A binder for this site on endoribonuclease YbeY, from Candidatus Wildermuthbacteria, faces mixed chemistry. Aromatic and aliphatic side chains lie between lysines on one side and an acidic loop on the other, so it must cover greasy surface without stranding charges. Every structure here is computed, and every verdict on binding comes from a prediction of the interface, not a measurement.

The target sequence: MIEIKNLSGNPLRTDFLKRIGRAVLRKEHKDNLDLSVVLVKKSKMQEFNRVYRGKDAPTNVLSFQEEELGLGELVLCPAQIRKDAKKYGITFKAELVRIFIHGLLHLVGYDHEKDMDFKKMSHKEEKYLSVVS

The starting design, a 70-residue minibinder: VRRAFTPEERRELRREFLEIAQEEFGMSEREARFEFRYFILFYGFPEPEGFSEEVVPIYRRVARRFRRRR

Modelled complex:
Amino acid sequence: MIEIKNLSGNPLRTDFLKRIGRAVLRKEHKDNLDLSVVLVKKSKMQEFNRVYRGKDAPTNVLSFQEEELGLGELVLCPAQIRKDAKKYGITFKAELVRIFIHGLLHLVGYDHEKDMDFKKMSHKEEKYLSVVS
Amino acid sequence: VRRAFTPEERRELRREFLEIAQEEFGMSEREARFEFRYFILFYGFPEPEGFSEEVVPIYRRVARRFRRRR
Repeated sequence: MIEIKNLSGNPLRTDFLKRIGRAVLRKEHKDNLDLSVVLVKKSKMQEFNRVYRGKDAPTNVLSFQEEELGLGELVLCPAQIRKDAKKYGITFKAELVRIFIHGLLHLVGYDHEKDMDFKKMSHKEEKYLSVVS
Repeated sequence: VRRAFTPEERRELRREFLEIAQEEFGMSEREARFEFRYFILFYGFPEPEGFSEEVVPIYRRVARRFRRRR
């Protein structure tokens, strides 16, 4: 089950993210686990990144894996995602979906710092993006 | 870097949060289960702007109980 809490101040419709998340987790055999998603303002993301990762800067996503009580949590920053979308010349929605899928794959156990997992993760991101667009 | 909860502390906090949220504030079990995840994530930060007025008292009540045992 997927729940999304929007604390970002941006009036975003998020039901499409729930549908995408269910589809991805079903393919990854993790659709029986609960996922919590929170959208936060840039300042709150910077606080989380400082406290949890030791980096005093905003970022677009933080993932918190937890296996005892569910899949874990994703923290998304729409303001940072919008900045990145503009930088890459794509729509905000396209970047939001890409970042959301990226965070999901981290939670299911892919690690982009390992060469083998990075290639698997990149291929799965492209696959899921082509299906949901 | 904030201290992570031990598995025992997390289980105790979960039990207390679910009990208070359901019995005192009328949340469903499902709502309480998800709100607990947000409670753990935000524990020790200033109260986040935009949390509903119904949820803030639960966070405060559970946090106060946990501090008393420390």

Edits always refer to the binder. Each variant is compared with the parent sequence, the best design up to that point.

## Two aromatics on the strands

What does F34→M/Y38→F do? Predicted affinity holds steady, and the parent stays. In the binder's second helix, methionine still covers target M1, E3 and D34, though not S36. Phenylalanine gives up the tyrosine's hydrogen bonds to the target backbone but keeps packing across the strands, suggesting that the hydroxyl is dispensable.

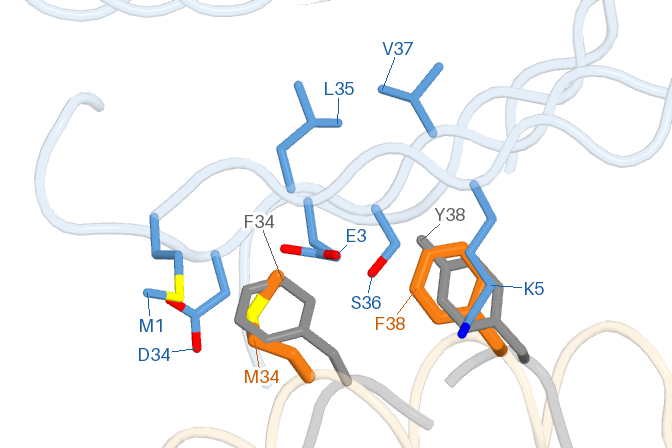
F34→M/Y38→F near target M1, E3, K5 and S36, with old side chains gray, new ones orange and target residues blue. Only one of the repeated predictions is pictured each time, with dashes for its possible hydrogen bonds; some don't hold up in repeat predictions, and the text doesn't count them.

## Along the second helix

How does F34→T/I40→V/L41→E fare? It scores far below the parent, with no reliable bound structure. Binder L41 normally nestles among target F48, Y52, F64 and V75, where burying a carboxylate should be costly. That is a plausible cause, although the three edits cannot be separated.

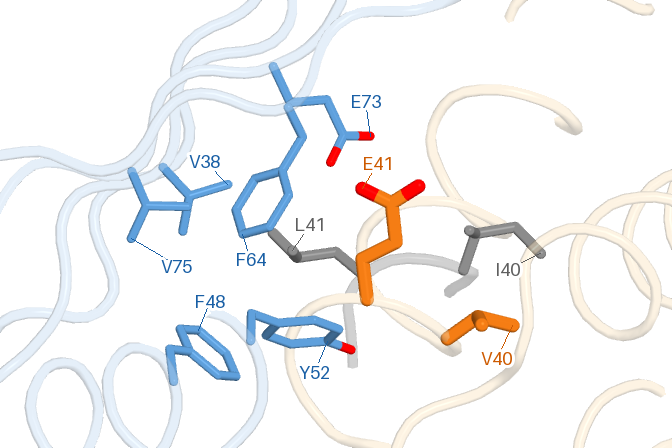
L41→E and I40→V beside target F48, Y52, F64 and V75.

## Rings and a loop threonine

What about T6→S/Y38→F/F42→L? The variant ties with the parent and is set aside. Binder position 6 has no lasting contact either way, and F38 again packs without a hydroxyl. Leucine at 42 keeps target F48 but lets go of L7, V38 and K44. Meanwhile binder V1 gains contacts, which could mask a cost.

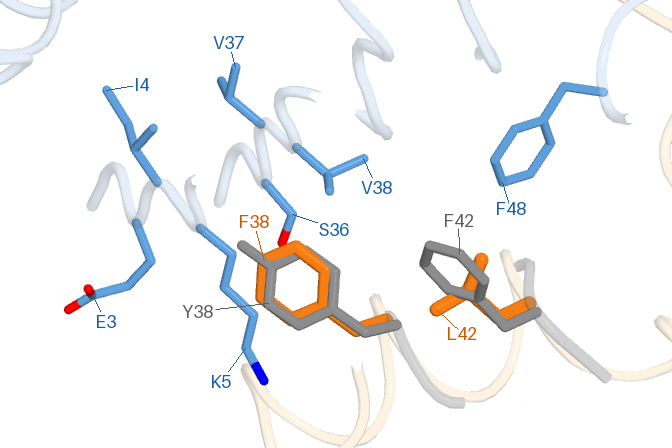
Y38→F/F42→L facing target K5, S36, V38 and F48.

## Against the target helix

Does F45→L change anything? Predicted affinity rises, and this becomes the parent sequence. The loop leucine retains target E47, F48 and V51 while releasing Y52, and binder V1 now settles against target Y52, R53 and L62. The smaller side chain may let the binder's N-terminus seat more snugly.

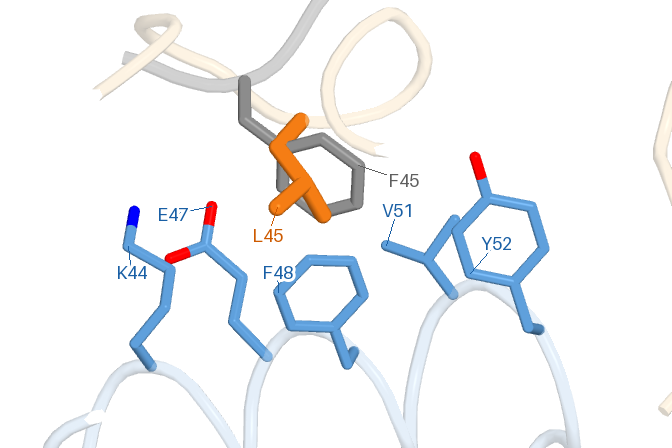
F45→L against target E47, F48, V51 and Y52.

## Three conservative swaps

Where does V1→I/I40→V/E49→D land? It is a poorer predicted binder, so the parent stands. Binder V1 lies against target Y52, R53 and L62 through F64, with a backbone hydrogen bond to S63; isoleucine retains only Y52. Binder position 40 remains peripheral and D49 keeps the salt bridge to target K44, making the loosened terminus the likeliest explanation.

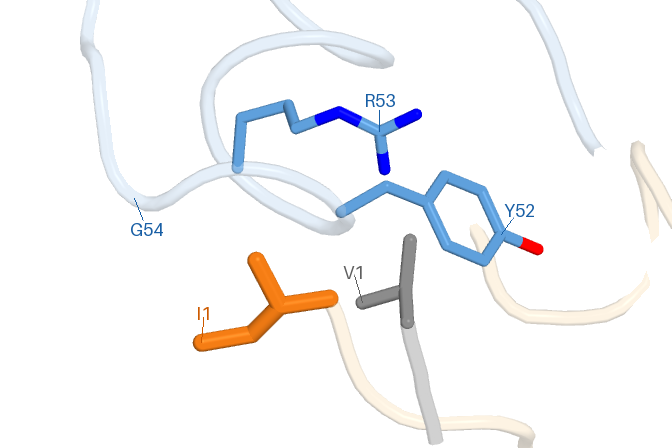
V1→I near target Y52 and R53, with the old binder superimposed on the new pose.

## An acid and a ring

What comes of E35→A/F42→M? Predicted affinity falls sharply, and both edits are dropped. Alanine removes the salt bridge from the binder's second helix to target K5. Methionine touches only target F48, but leucine did the same in a variant that held level, so suspicion falls mainly on the missing acid.

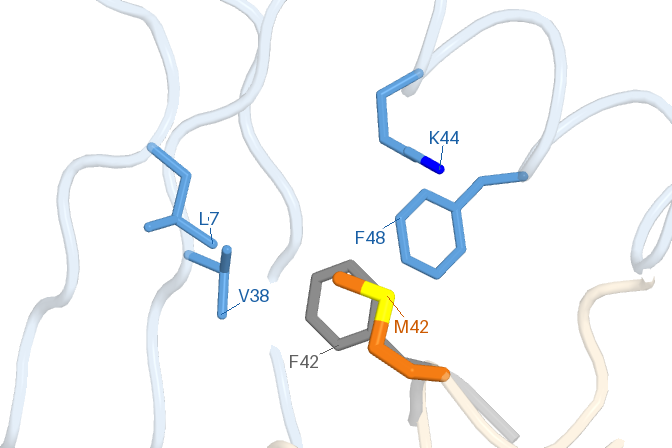
F42→M beside target L7, V38, K44 and F48.

## An amide in the loop

How does F51→Q compare? It scores below the parent and is discarded. The phenylalanine has no persistent target contact in this parent, whereas glutamine hydrogen-bonds to target K5. Elsewhere, binder V1 loses its backbone bond to target S63. The local contacts do not explain the decline; the ring may help organize the binder itself.

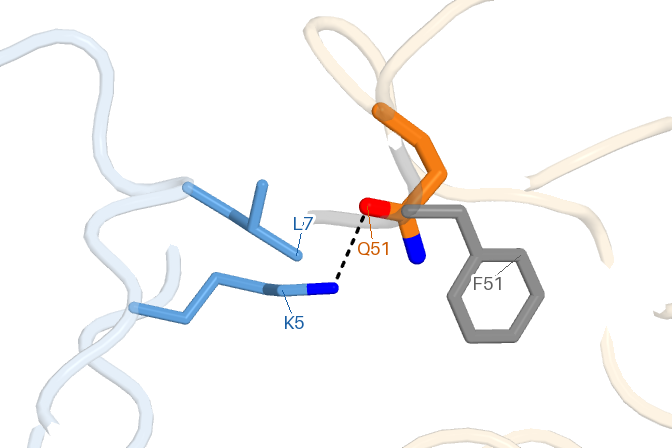
F51→Q near target K5 and L7, with the old binder overlaid on the new pose.

## Tryptophan opposite a lysine

What happens with E35→W? It is a much poorer predicted binder, with no trustworthy pose, and is not kept. A bulky neutral ring replaces the acid paired with target K5. Size could contribute, but the earlier alanine variant also fell steeply, pointing to the salt bridge that neither can make.

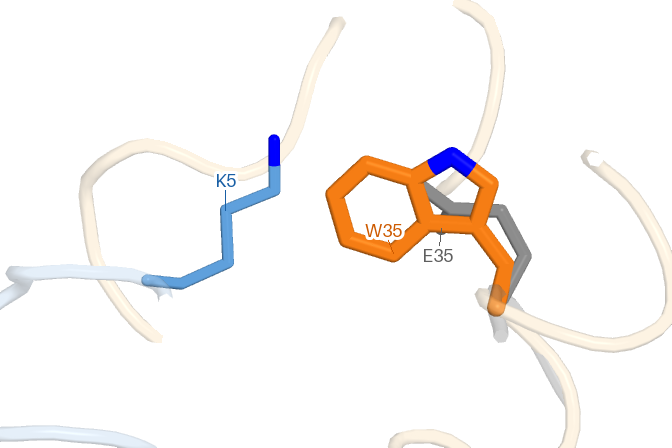
E35→W opposite target K5.

## One carbon at position 41

And L41→V? Predicted affinity drops steeply, leaving the parent in place. Valine still touches target F48, F64 and E73 and preserves the backbone hydrogen bond to Y52, but no longer reaches V75. The contact change is modest for so large a loss. Shorter and branched closer to the backbone, valine probably fills the pocket less well and suits the helix less.

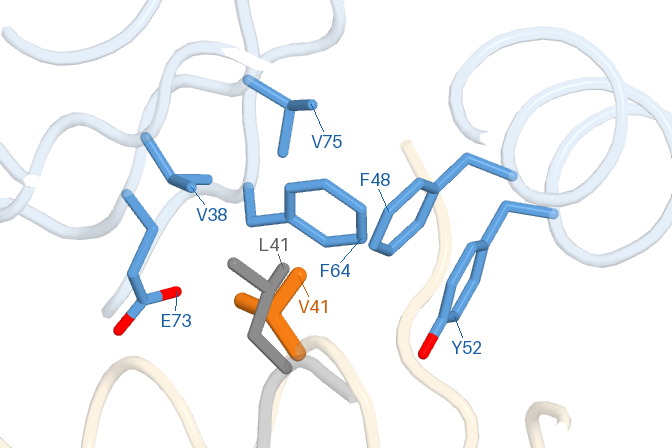
L41→V among target F48, Y52, F64 and V75.

## Neighbors at the sheet's edge

What is the effect of R33→H/F34→R? The variant scores below the parent, which stays. Histidine loses the salt bridge to target D34, and arginine at 34 packs only on target E3, abandoning M1 and D34. Binder R37 switches its pairing from target E73 to D34. Either edit could be responsible.

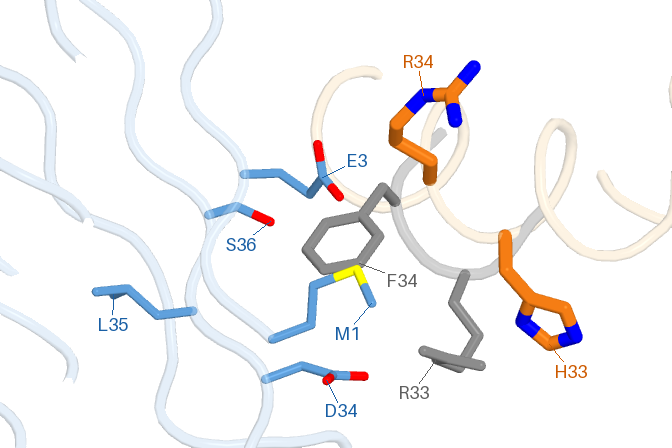
R33→H/F34→R near target M1, E3 and D34.

## Three scattered positions

How does V1→T/R30→L/G44→D turn out? Predicted affinity falls, and the parent is retained. Threonine hydrogen-bonds to the backbone of target S63 but loses valine's packing on R53 and L62. Leucine at 30 keeps target M1 while forfeiting a salt bridge to E3, and binder D44 only grazes the target. Lost packing and lost charge pairing may both count.

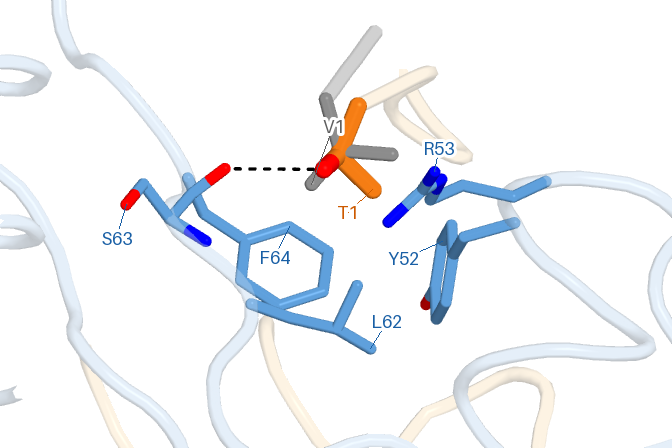
V1→T beside target Y52, R53, L62, S63 and F64.

## Proline out, proline in

What does P7→L/G44→P bring? This is a better predicted binder and takes over as parent. In the first helix, proline merely brushes target E67, whereas leucine lies along E67, E68 and L69, and binder R10 gains a salt bridge to E67. Even an acidic loop offers carbon to pack against. Binder P44 stays peripheral but may stiffen its loop, so credit cannot be divided.

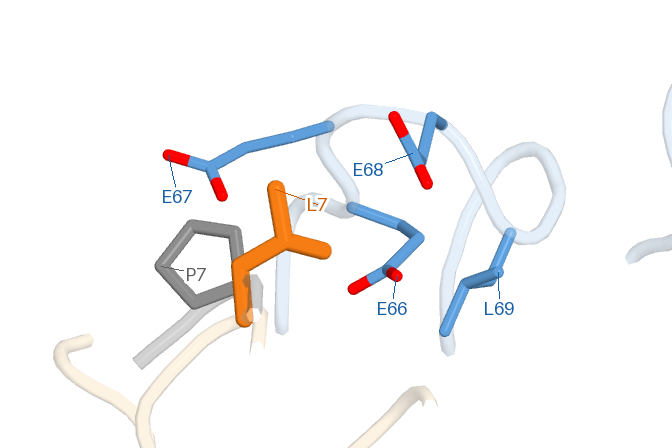
P7→L along target E66, E67, E68 and L69.

## Three charged replacements

Where does R11→K/F34→R/Y38→E leave things? Predicted affinity declines, so none is adopted. Lysine preserves the salt bridge to target E68. Arginine at 34 again touches only target E3, while glutamate at 38 pairs with target K5 but surrenders S36 and V38. The new ion pair apparently cannot replace the cover of two rings.

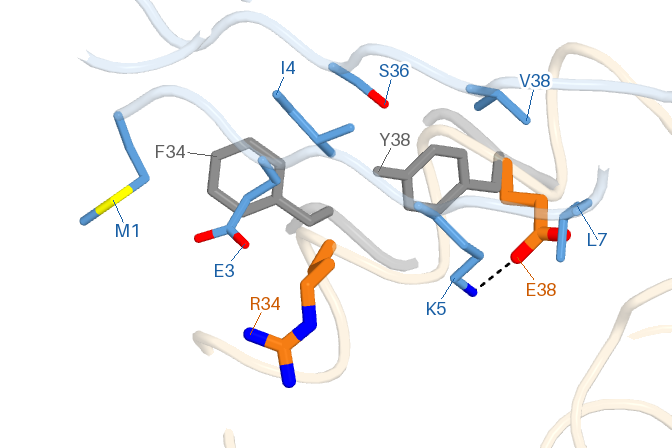
F34→R/Y38→E over target M1, E3, K5, S36 and V38.

## Beside the acidic loop

How about L7→M/R37→L? It scores below the parent and goes no further. Methionine loses touch with target L69. Leucine at 37 still packs on target S36 and E73, but cannot make arginine's salt bridge to E73 or its hydrogen bond to the L69 backbone. Both edits plausibly loosen the hold on this loop.

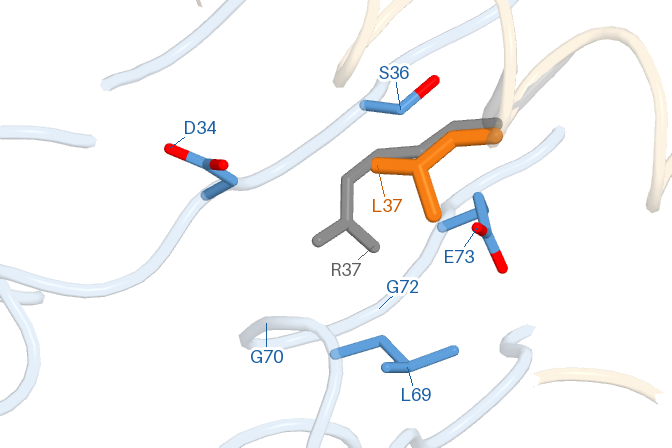
R37→L near target S36, L69 and E73.

## Tyrosine at the pocket

What follows from L41→Y/P44→V? The variant scores far below the parent, yields no dependable pose and is dropped. Binder position 44 hardly meets the target, so tyrosine probably overfills the space by target F48 and F64. Together with the glutamate and valine results, this suggests a pocket closely matched to leucine.

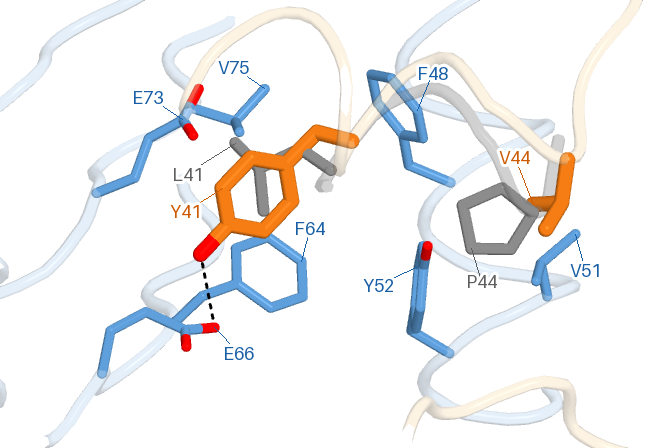
L41→Y/P44→V near target F48, V51, Y52 and F64.

## Aliphatic side chains

What does A4→L/L13→M/I40→L do? Predicted affinity rises, and all three pass into the parent sequence. Leucine at 4 packs on target Y52, which alanine scarcely reached. Binder position 13 stays clear of the target, and L40 keeps isoleucine's backbone hydrogen bond to Y52. Binder R37 also pairs with target E66. Covering the tyrosine is a plausible source of the gain, though no edit is tested alone.

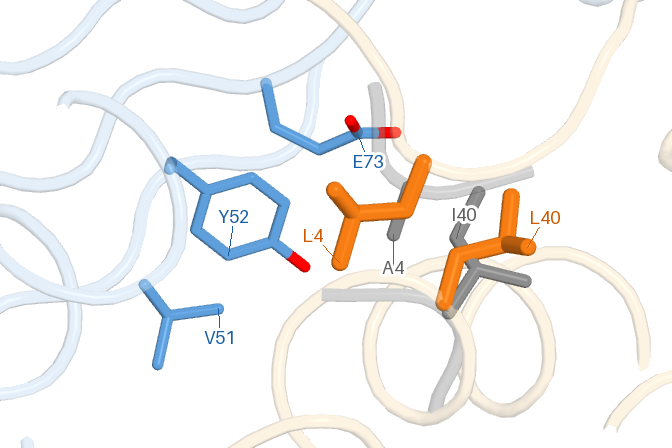
A4→L and I40→L around target V51, Y52 and E73.

## Two loop glutamates

Does E47→S/E49→D matter? Predicted affinity is essentially unchanged, so the parent remains. Serine replaces a like-charge encounter with target E47 by a hydrogen bond. Aspartate keeps the salt bridge to target K44 but itself comes close to target E47, so the repulsion may simply have moved.

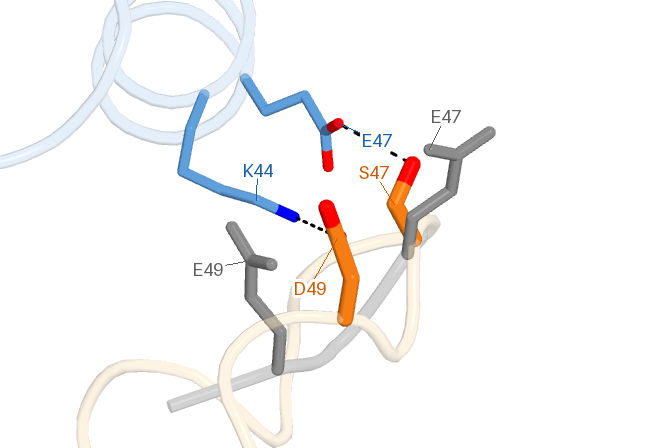
E47→S/E49→D beside target K44 and E47.

## Serine opposite a lysine

What about E49→S alone? It scores level with the parent and is not carried forward. A hydrogen bond to target K44 replaces the glutamate's salt bridge and packing, suggesting that this loop position does not need a charge.

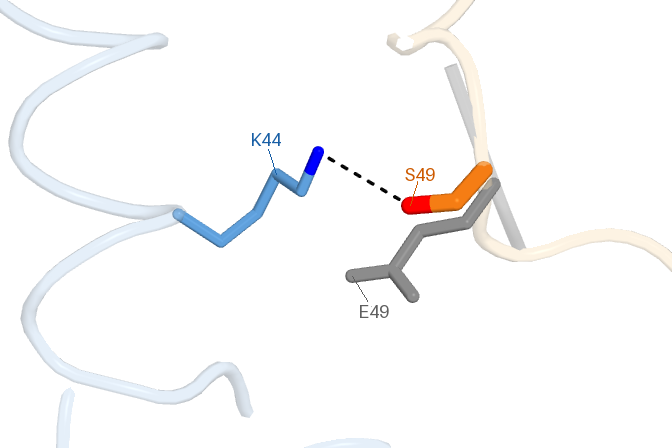
E49→S next to target K44.

## What this target wants

The best design carries A4→L/P7→L/L13→M/I40→L/G44→P/F45→L and is a far better predicted binder than the start, with a confidently modelled interface.

Its sequence: VRRLFTLEERREMRREFLEIAQEEFGMSEREARFEFRYFLLFYPLPEPEGFSEEVVPIYRRVARRFRRRR

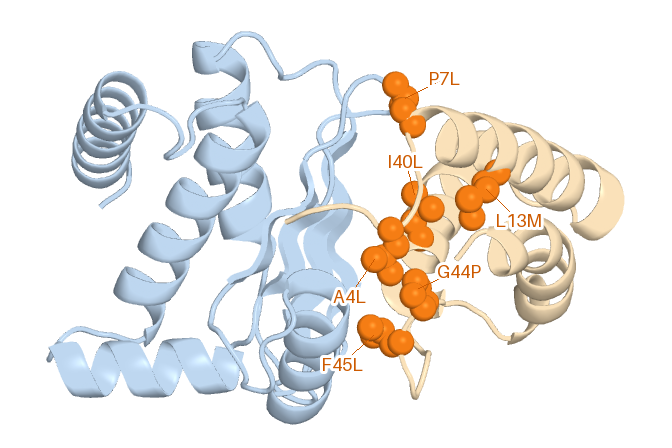
The final complex, with the target pale blue, the binder pale orange and side chains that differ from the start as orange spheres.

The predictions most strongly favor two anchors on the binder's second helix: leucine at 41, in the pocket by target F48 and F64, and glutamate at 35, paired with target K5. Around them, they favor leucine at binder position 45 and, on evidence from combined edits, valine at 1, leucine at 4 against target Y52 and leucine at 7 along the acidic loop.

Binder positions 34 and 38 appear to need hydrophobic bulk over the strands, while arginines at 30, 33 and 37 meet target acids. The Y38 hydroxyl and E49 charge look optional. The predictions argue against resizing or charging L41, removing the acid at 35, putting charges at 34 and 38, or trading F51 for glutamine.